# Fitting a nanobody to a GNAT acetyltransferase

How does a binder cover nonpolar side chains when charged groups lie right beside them? Burying a greasy surface is generally favorable, but taking water away from a charge without offering it a partner is costly. This site, on an acetyltransferase (GNAT) family protein from Nocardioides, mixes both kinds of chemistry across a helix and neighboring strands and loops.

Target sequence: MSAAVEVRAMRREELAEAADLLAGAFAEGTNLSSFVPRARRHERLRRFFTVAGEIDHLPHGVAEVAVGRRGGDERLLAVAWWHPPSPTGPDRAPVPRSWRELSTALAVFGVRRLPAAARSRAASRRARPAEPHWHLAYLASRAEPDARGAATALLEHRLVLADAEGVGSHLESSSTSTIGFYERLGWRVTAPVRGPGGRSTTAMWRPAGGASR

Starting nanobody: EVQLVESGGGLVQPGGSLRLSCAASGFDVSRRYMAWFRQAPGKEREGVSGILSLLSLIYYADSVKGRFTISSDNAKNTVYLQMNSLRPEDTAVYYCARARYAYYQKLREEYFAYWGKGTLVTVSS

Backbone model:
């Protein structure tokens, strides 16, 4: 029961805090972090998520938050960034489309790791189902006890909307420990997604829940 | 079947008010992104306001902020557009629409799959 937790659209002024939460969550043990140099990794990831939020998820995607209220102030507990059904695929070229995208890619990955990161992204794109779906791109929650259940509440609100639409949801999990969490919400493992250097993530699919109301 | 029926249009003097209603059937308005669009004579149809009740999300185009208010009555499965301080440039056919998917960052016509027939609003002396 998450009566104290509100789920809503992320506001632009929350981007910096959301990016920092995601940077912490993705700092170790994820496919993304495996392409990010250890030096200043949190700072590199914070920049990665700040730019992704500004140029992609806020203007073209769906960014949602779970918040708690404490003493009249809102506290950000969890974030989920989605790509909606019918996203036009990115350009066929893997080259950044703007100076900001190029400078970010170089700052985050460095020149040596950038080609492998691009190949990993291409593999993920090829693994996405052809049918319309919600794609969960990034999910993070705070570790503190007051955030317990916040990620679940956050995902359940979007999944209610997806079920009403009659569409499924897709994600890639980097960790076996998170697979169980997604399975409890109705996702099932479908395939490994093989990236460069022996890297692998796990594609998961959740079919729509059935009611087309 | 999905149906959207607009009502409440009419003739009003500048500075006046109107409330438009969109009665929906075949689905639950609280779980869908609902919007008002308008088309003035000789112009392209443009987004006015949108609402996604489940996430408490409301959007207004810059041209109507502070003057128009969107709301829903989920028990009546109806979306409203309260239009205050009306101006001659608000003259248009107003359409209720439902998005195919709940993406809410922009009111772009191609994201809306179901449309009402529209109701005419004329603001004139």
């Amino acid at each position: 029961m998450s009566a104290a937790v509100e789920v809503r659209a992320m506001r632009r002024e929350e981007l910096a805090e959301a990016a920092d939460l995601l940077a912490g969550a993705f700092a170790e043990g994820t496919n993304l972090s495996s392409f990010v140099p250890r030096a200043r990794r949190h700072e590199r990831l914070r920049r990665f998520f700040t730019v992704a939020g500004e140029i992609d998820h806020l203007p073209h995607g769906v960014a949602e938050v779970a918040v708690g209220r404490r003493g009249g102030d809102e506290r950000l507990l969890a974030v989920a960034w989605w790509h909606p059904p019918s996203p036009t695929g990115p350009d066929r070229a893997p080259v950044p489309r703007s100076w900001r995208e190029l400078s970010t890619a170089l700052a985050v990955f460095g020149v040596r790791r950038l080609p492998a990161a691009a190949r990993s992204r291409a593999a993920s794109r090829r693994a996405r189902p052809a049918e319309p779906h919600w794609h969960l791109a990034y999910l993070a929650s705070r570790a503190e006890p007051d955030a317990r259940g916040a990620a679940t509440a956050l995902l359940e609100h979007r999944l209610v909307l997806a079920d009403a639409e009659g569409v499924g949801s897709h994600l890639e999990s980097s960790s076996t420990s998170t697979i169980g969490f997604y399975e409890r919400l109705g996702w099932r493992v479908t395939a490994p997604v093989r990236g460069p250097g022996g890297r692998s993530t796990t594609a998961m699919w959740r079919p729509a829940g059935g009611a087309s109301r | 079947e999905v149906q959207l029926v607009e009502s409440g249009g009419g003739l009003v003097q500048p500075g006046g008010s109107l409330r438009l209603s969109c009665a929906a059937s075949g689905f639950d308005v609280s779980r869908r992104y609902m919007a008002w669009f308008r088309q003035a004579p000789g112009k392209e149809r443009e987004g006015v306001s949108g609402i996604l009740s489940l996430l408490s999300l409301i959007y207004y185009a810059d041209s109507v902020k502070g003057r128009f208010t969107i709301s829903s009555d989920n028990a009546k499965n109806t979306v409203y557009l309260q239009m205050n301080s009306l101006r001659p440039e608000d003259t248009a056919v107003y359409y209720c629409a439902r998005a195919r998917y709940a993406y809410y960052q922009k009111l772009r016509e191609e994201y809306f799959a179901y449309w009402g027939k529209g109701t005419l609003v004329t603001v004139s002396s």

Every structure and binding outcome here is computed, not measured. Residues are numbered sequentially along each chain, without an antibody numbering scheme.

At the start, all three of the binder's recognition loops, CDR1, CDR2 and CDR3, meet the target's helical stretch from H157 to E165. Each step makes substitutions in the working design, meaning the best binder so far, and is judged against it.

## Step 1: Q105E

Is the Q105E variant predicted to bind the target worse?

Result: Yes, far worse. In CDR3, Q105 rests against target P59 and hydrogen-bonds to the backbone of G61, whereas the variant has no reliable placement. Glutamate adds a charge and cannot donate a hydrogen bond as glutamine does, which may make it a poor match for this loop.

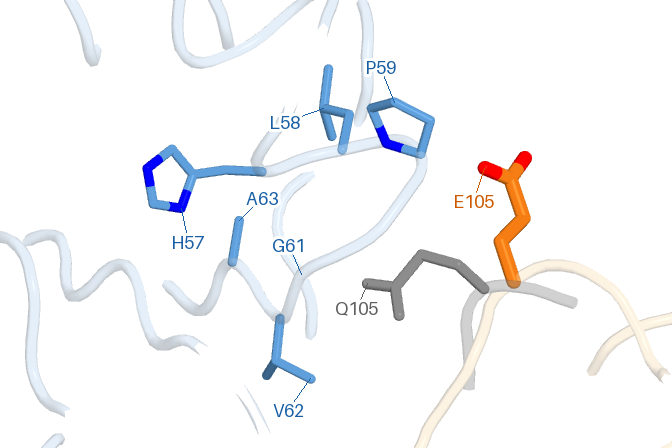
Q105E overlaid on the earlier pose near target P59 and G61, with the old side chain gray, the new one orange and target residues blue. The close-ups each come from a single predicted structure, whose polar contacts are dashed; a bond that most other predictions lack is treated as absent in the text.

## Step 2: L52S

Is L52S expected to let the binder engage the target more strongly?

Result: No, far less strongly. L52 in CDR2 lies against L161 of the target helix, and with serine no convincing complex emerges. The small, polar side chain probably leaves that leucine poorly covered.

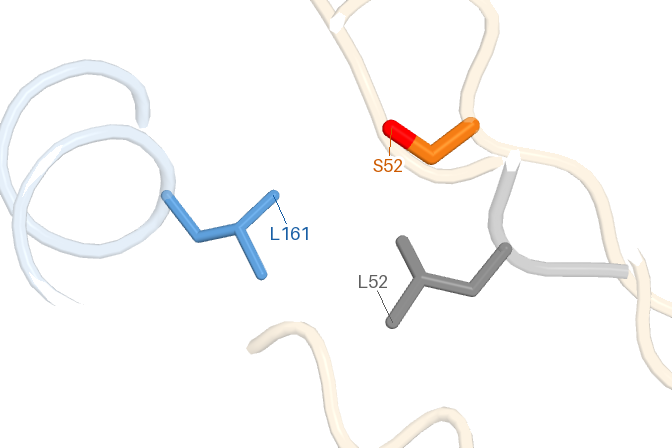
L52S beside target L161.

## Step 3: L54Y and R100K

Do L54Y and R100K represent an improvement in predicted binding?

Result: No, a large regression. In CDR2, Y54 keeps leucine's contacts with target H157, V160 and L161. In CDR3, K100 loses arginine's faint touch on target E165, while binder Y111 gains contact with target P87. These modest shifts do not explain the drop, and neither substitution can be blamed alone.

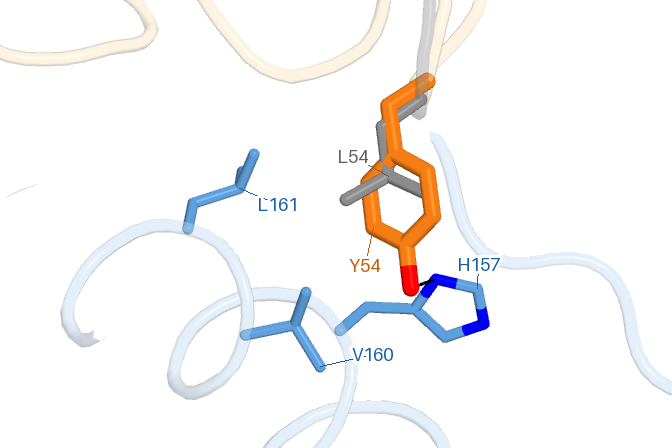
L54Y beside target H157, V160 and L161.

## Step 4: L54I and L55V

Is the variant with L54I and L55V modelled as a weaker or stronger partner?

Result: Weaker, it appears. Together, these CDR2 leucines cover target V7, E64, H157, V160 and L161. Afterward, I54 retains only L161, and V55 merely grazes H157. Both replacements are nonpolar, but they branch nearer the backbone and valine is shorter, suggesting that shape and reach matter.

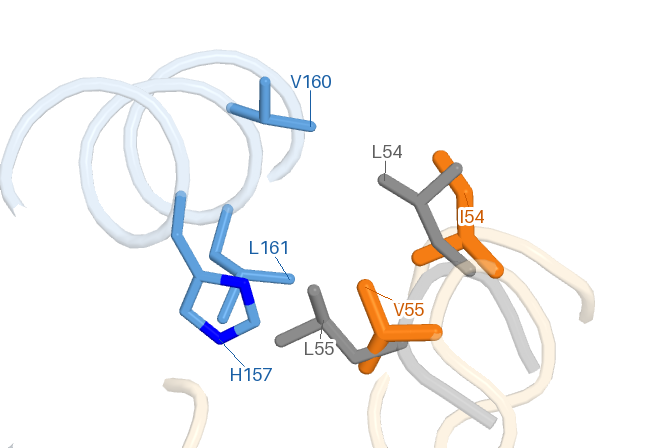
L54I and L55V near target H157, V160 and L161, with the old binder overlaid on the new pose.

## Step 5: F27W and L55R

Are F27W and L55R expected to make binding worse?

Result: Yes, much worse. F27 in CDR1 only brushes target R213, while L55 sits between strand residues V7 and E64 and helix residues H157 and L161. The variant cannot be placed with confidence. A charge in that partly nonpolar space is a plausible cause, though the larger tryptophan may contribute.

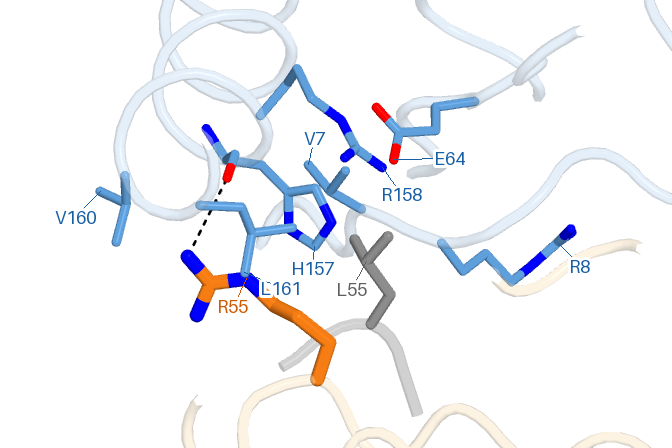
L55R among target V7, E64, H157 and L161.

## Step 6: Y104E and K106D

Will Y104E and K106D let the binder engage more strongly in the model?

Result: No, far less strongly. In CDR3, Y104 contacts target A9 and V62 and hydrogen-bonds to the A63 backbone, while K106 skims P59 and H60. No dependable pose remains after the change. Losing the ring, adding two carboxylates, or both could be responsible.

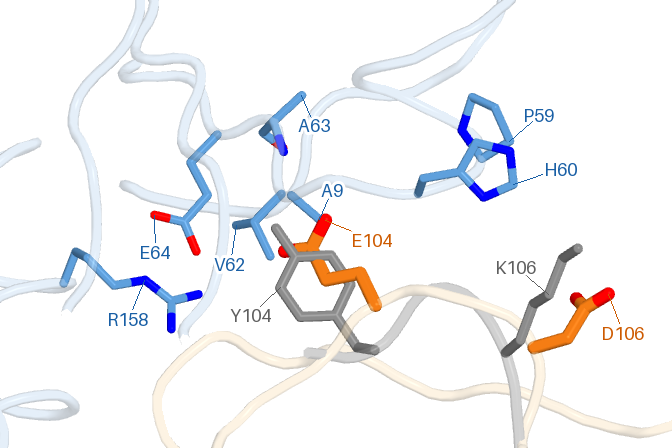
Y104E and K106D overlaid on the earlier pose near target A9, P59, H60, V62 and A63.

## Step 7: L54Y and Y101K

Does the variant with L54Y and Y101K improve computed binding?

Result: No, it is a large regression. L54 normally meets the target helix, and Y101 in CDR3 lies against target P85, E165 and V167. The variant's placement is uncertain. Lysine may be a poor substitute for a broad ring, but L54Y also features in step 3's loss, so the cause is unresolved.

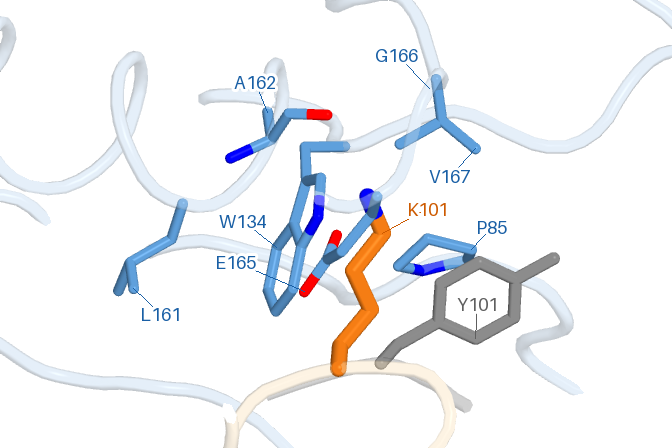
Y101K overlaid on the earlier pose near target P85, E165 and V167.

## Step 8: Y101S and Y103D

Do Y101S and Y103D make a weaker or stronger predicted partner?

Result: Far weaker, it appears. These CDR3 tyrosines cover adjacent target prolines, Y101 on P85 and Y103 on P84, and the variant finds no credible pose. Aromatic faces pair well with proline rings, a fit that small polar side chains probably cannot reproduce.

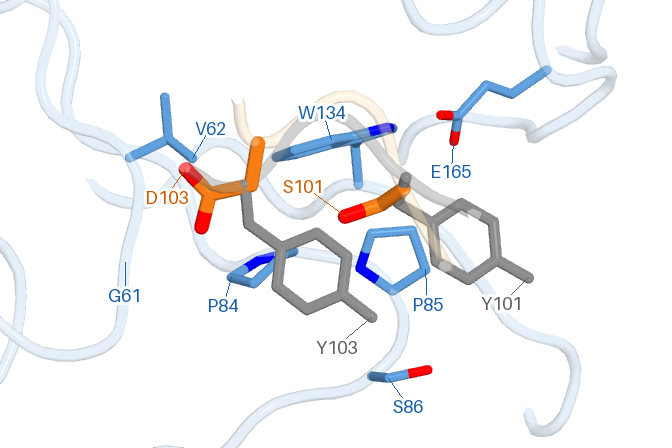
Y101S and Y103D near target P84, P85 and E165.

## Step 9: R32W and Y101R

Is the variant with R32W and Y101R predicted to bind worse?

Result: Yes, far worse. R32 in CDR1 hydrogen-bonds to the backbone of target A164 and, like Y101, leans on E165. The variant yields no trustworthy complex. Arginine at 101 could in principle pair with E165, but any such benefit seems outweighed by replacing the original side chains.

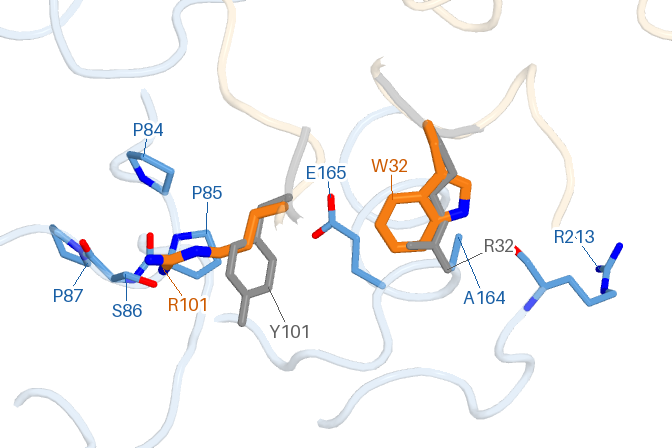
R32W and Y101R overlaid on the earlier pose near target P85, A164 and E165.

## Step 10: G26D and R31L

Are G26D and R31L expected to let the binder engage more strongly?

Result: Yes, more strongly, and both CDR1 substitutions enter the working design, unchanged until now. R31 contacts target V160, whereas L31 reaches both V160 and A164. D26 lightly touches target R213, where glycine has no steady contact, and binder L55 gains target R8. Leucine plausibly suits the nonpolar helix face and aspartate the nearby positive charge, but their contributions cannot be separated.

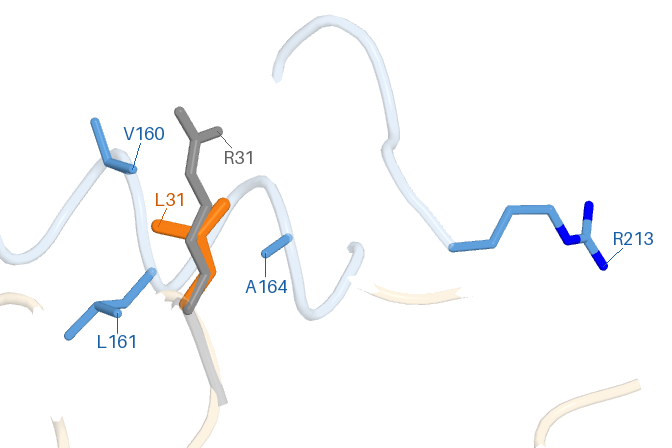
R31L beside target V160, L161 and A164.

## Step 11: Y104A

Does Y104A represent an improvement in modelled binding?

Result: No, a large regression. Y104 has no steady target contact in the current working design, yet the alanine variant cannot be reliably positioned. The contacts do not explain this. Perhaps the ring helps maintain the shape of CDR3.

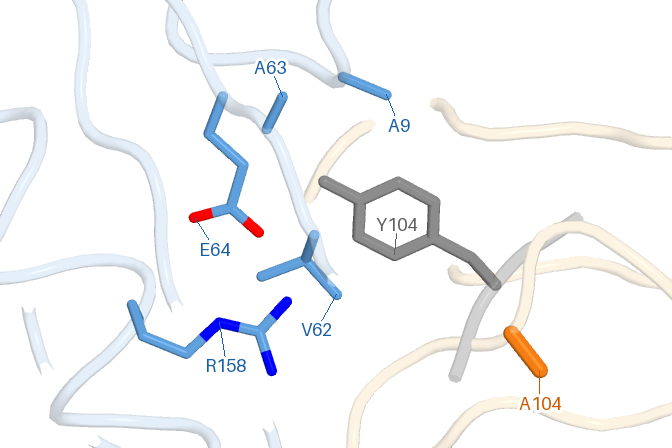
Y104A overlaid on the earlier pose near target A9, V62 and A63.

## Step 12: F27Y

Is the F27Y variant predicted to be a weaker or stronger partner?

Result: Apparently neither, so F27 stays. Tyrosine turns a glancing touch on target R213 into fuller contact. Binder D28 gains a backbone hydrogen bond with R213, binder R32 settles against target A164, and binder Y103 hydrogen-bonds to the backbone of target H60. Extra contacts need not improve predicted binding, possibly because they replace equally good interactions with water.

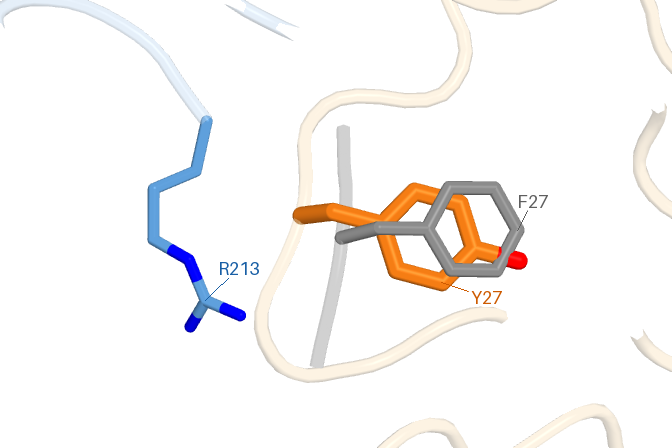
F27Y beside target R213.

## Step 13: Y101E

Is the Y101E variant expected to bind the target worse?

Result: Yes, far worse. Without the ring that covers target P85, E165 and V167, no convincing pose is found. This substitution isolates position 101. Repulsion from E165 may contribute, but the paired variants carrying lysine, serine or arginine also fare badly, making loss of tyrosine the likelier common cause.

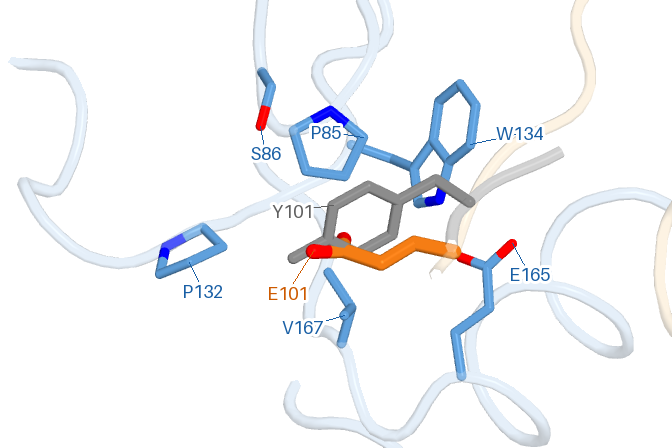
Y101E overlaid on the earlier pose near target P85, E165 and V167.

## Step 14: D28Y and L31Y

Will D28Y and L31Y let the modelled binder engage more strongly?

Result: No, much less strongly. In CDR1, D28 has no lasting target contact, while L31 fits against target V160 and A164. The variant lacks a dependable placement. Tyrosine may be too bulky at 31, or replacing D28 may disturb the loop.

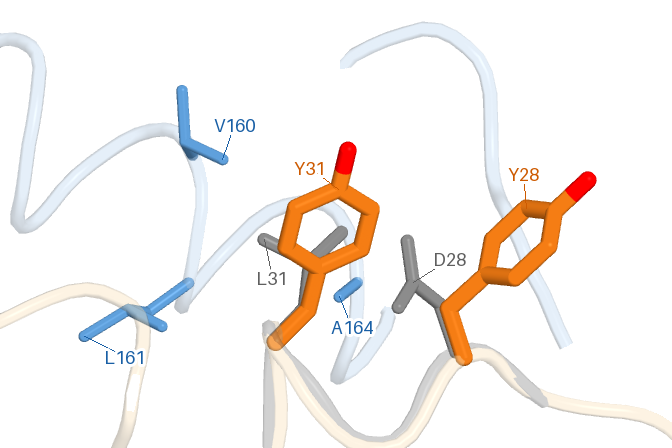
D28Y and L31Y overlaid on the earlier pose near target V160, L161 and A164.

## Step 15: L54F and L55F

Do L54F and L55F bring an improvement in predicted binding?

Result: No, a regression. Both phenylalanines keep the leucines' target neighbors, and the F54 backbone adds a hydrogen bond to target H157, so the contacts do not account for the decline. Taken with step 4, it suggests that leucine's shape matters at one or both positions.

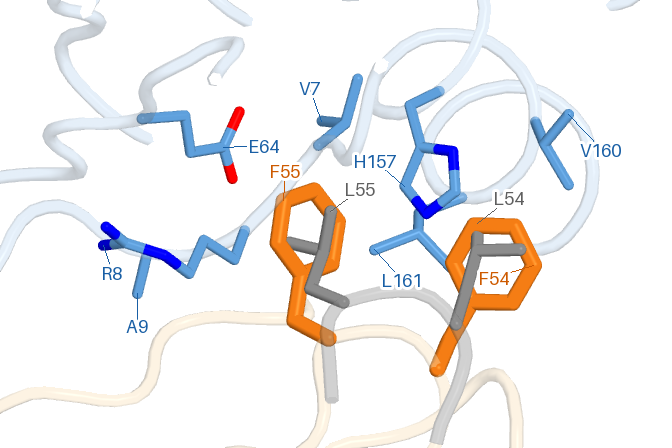
L54F and L55F among target V7, R8, E64, H157, V160 and L161.

## Step 16: S56R

Is the S56R variant computed to be a weaker or stronger partner?

Result: Stronger, it appears, and S56R joins the working design. Serine at this CDR2 position scarcely reaches target E6. Arginine lies along strand residues E6 and R8 and forms a salt bridge with E6, which probably outweighs the nearby like charge of target R69. Binder L55 also trades its contact with target V7 for a backbone hydrogen bond with A9.

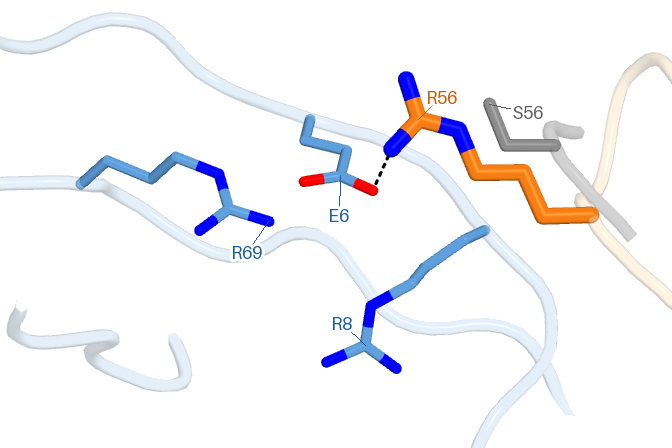
S56R beside target E6, R8 and R69.

## Step 17: Y104L and Y111S

Are Y104L and Y111S predicted to make binding worse?

Result: Yes, far worse. Y104 now rests on target P59 and H60, with a backbone-to-backbone hydrogen bond to H60. Y111, also in CDR3, just brushes target T88. The variant has no reliable pose. Y104's closer involvement makes it the likelier source, though this pair cannot establish that.

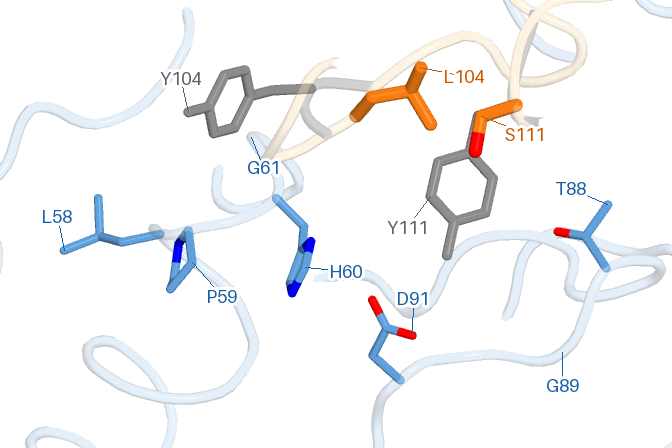
Y104L and Y111S overlaid on the earlier pose near target P59, H60 and T88.

## Step 18: Y104L

Is Y104L alone expected to let the binder engage more strongly?

Result: No, far less strongly. Leucine contacts target V62 in place of P59 and H60. Binder L57 also loses target A9, and binder Y103 loses target H60 and V62. Alongside the alanine and glutamate variants, this suggests that tyrosine helps organize the surrounding interface.

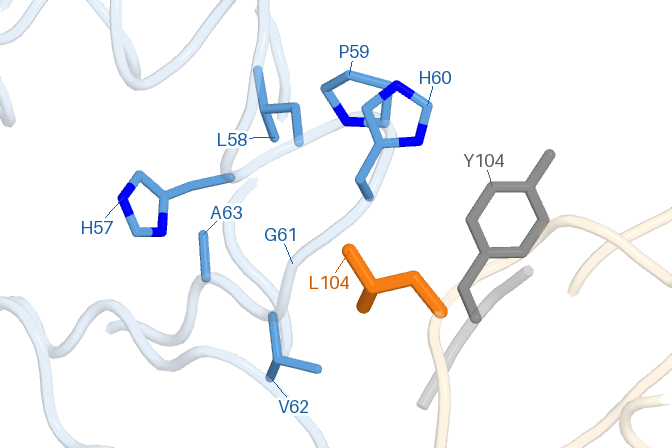
Y104L near target P59, H60 and V62.

## What this target wants from a binder

The best design comes from step 16 and carries G26D, R31L and S56R. It is predicted to bind far better than the start, with a confidently modelled interface.

Final sequence: EVQLVESGGGLVQPGGSLRLSCAASDFDVSLRYMAWFRQAPGKEREGVSGILSLLRLIYYADSVKGRFTISSDNAKNTVYLQMNSLRPEDTAVYYCARARYAYYQKLREEYFAYWGKGTLVTVSS

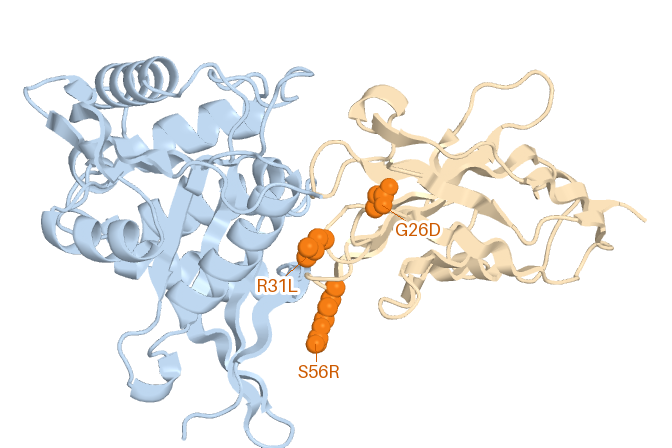
The final complex, with the target pale blue, the binder pale orange and the side chains changed by G26D, R31L and S56R as orange spheres.

The predictions favor leucines at binder positions 31, 52, 54 and 55, gathered around target L161, although only 52 is tested alone. Beside them, they favor arginine at 56 to reach target E6. Binder R32 and the backbone of binder A102 add hydrogen bonds to the helix.

In CDR3, the predictions favor tyrosines at 101, 103 and 104 against the target's proline-bearing loops, with the clearest evidence for 101 and 104, and glutamine over glutamate at 105. They argue against trading these rings for small, charged or aliphatic side chains, placing serine at 52, or replacing the leucine pair at 54 and 55 with aromatic or beta-branched residues.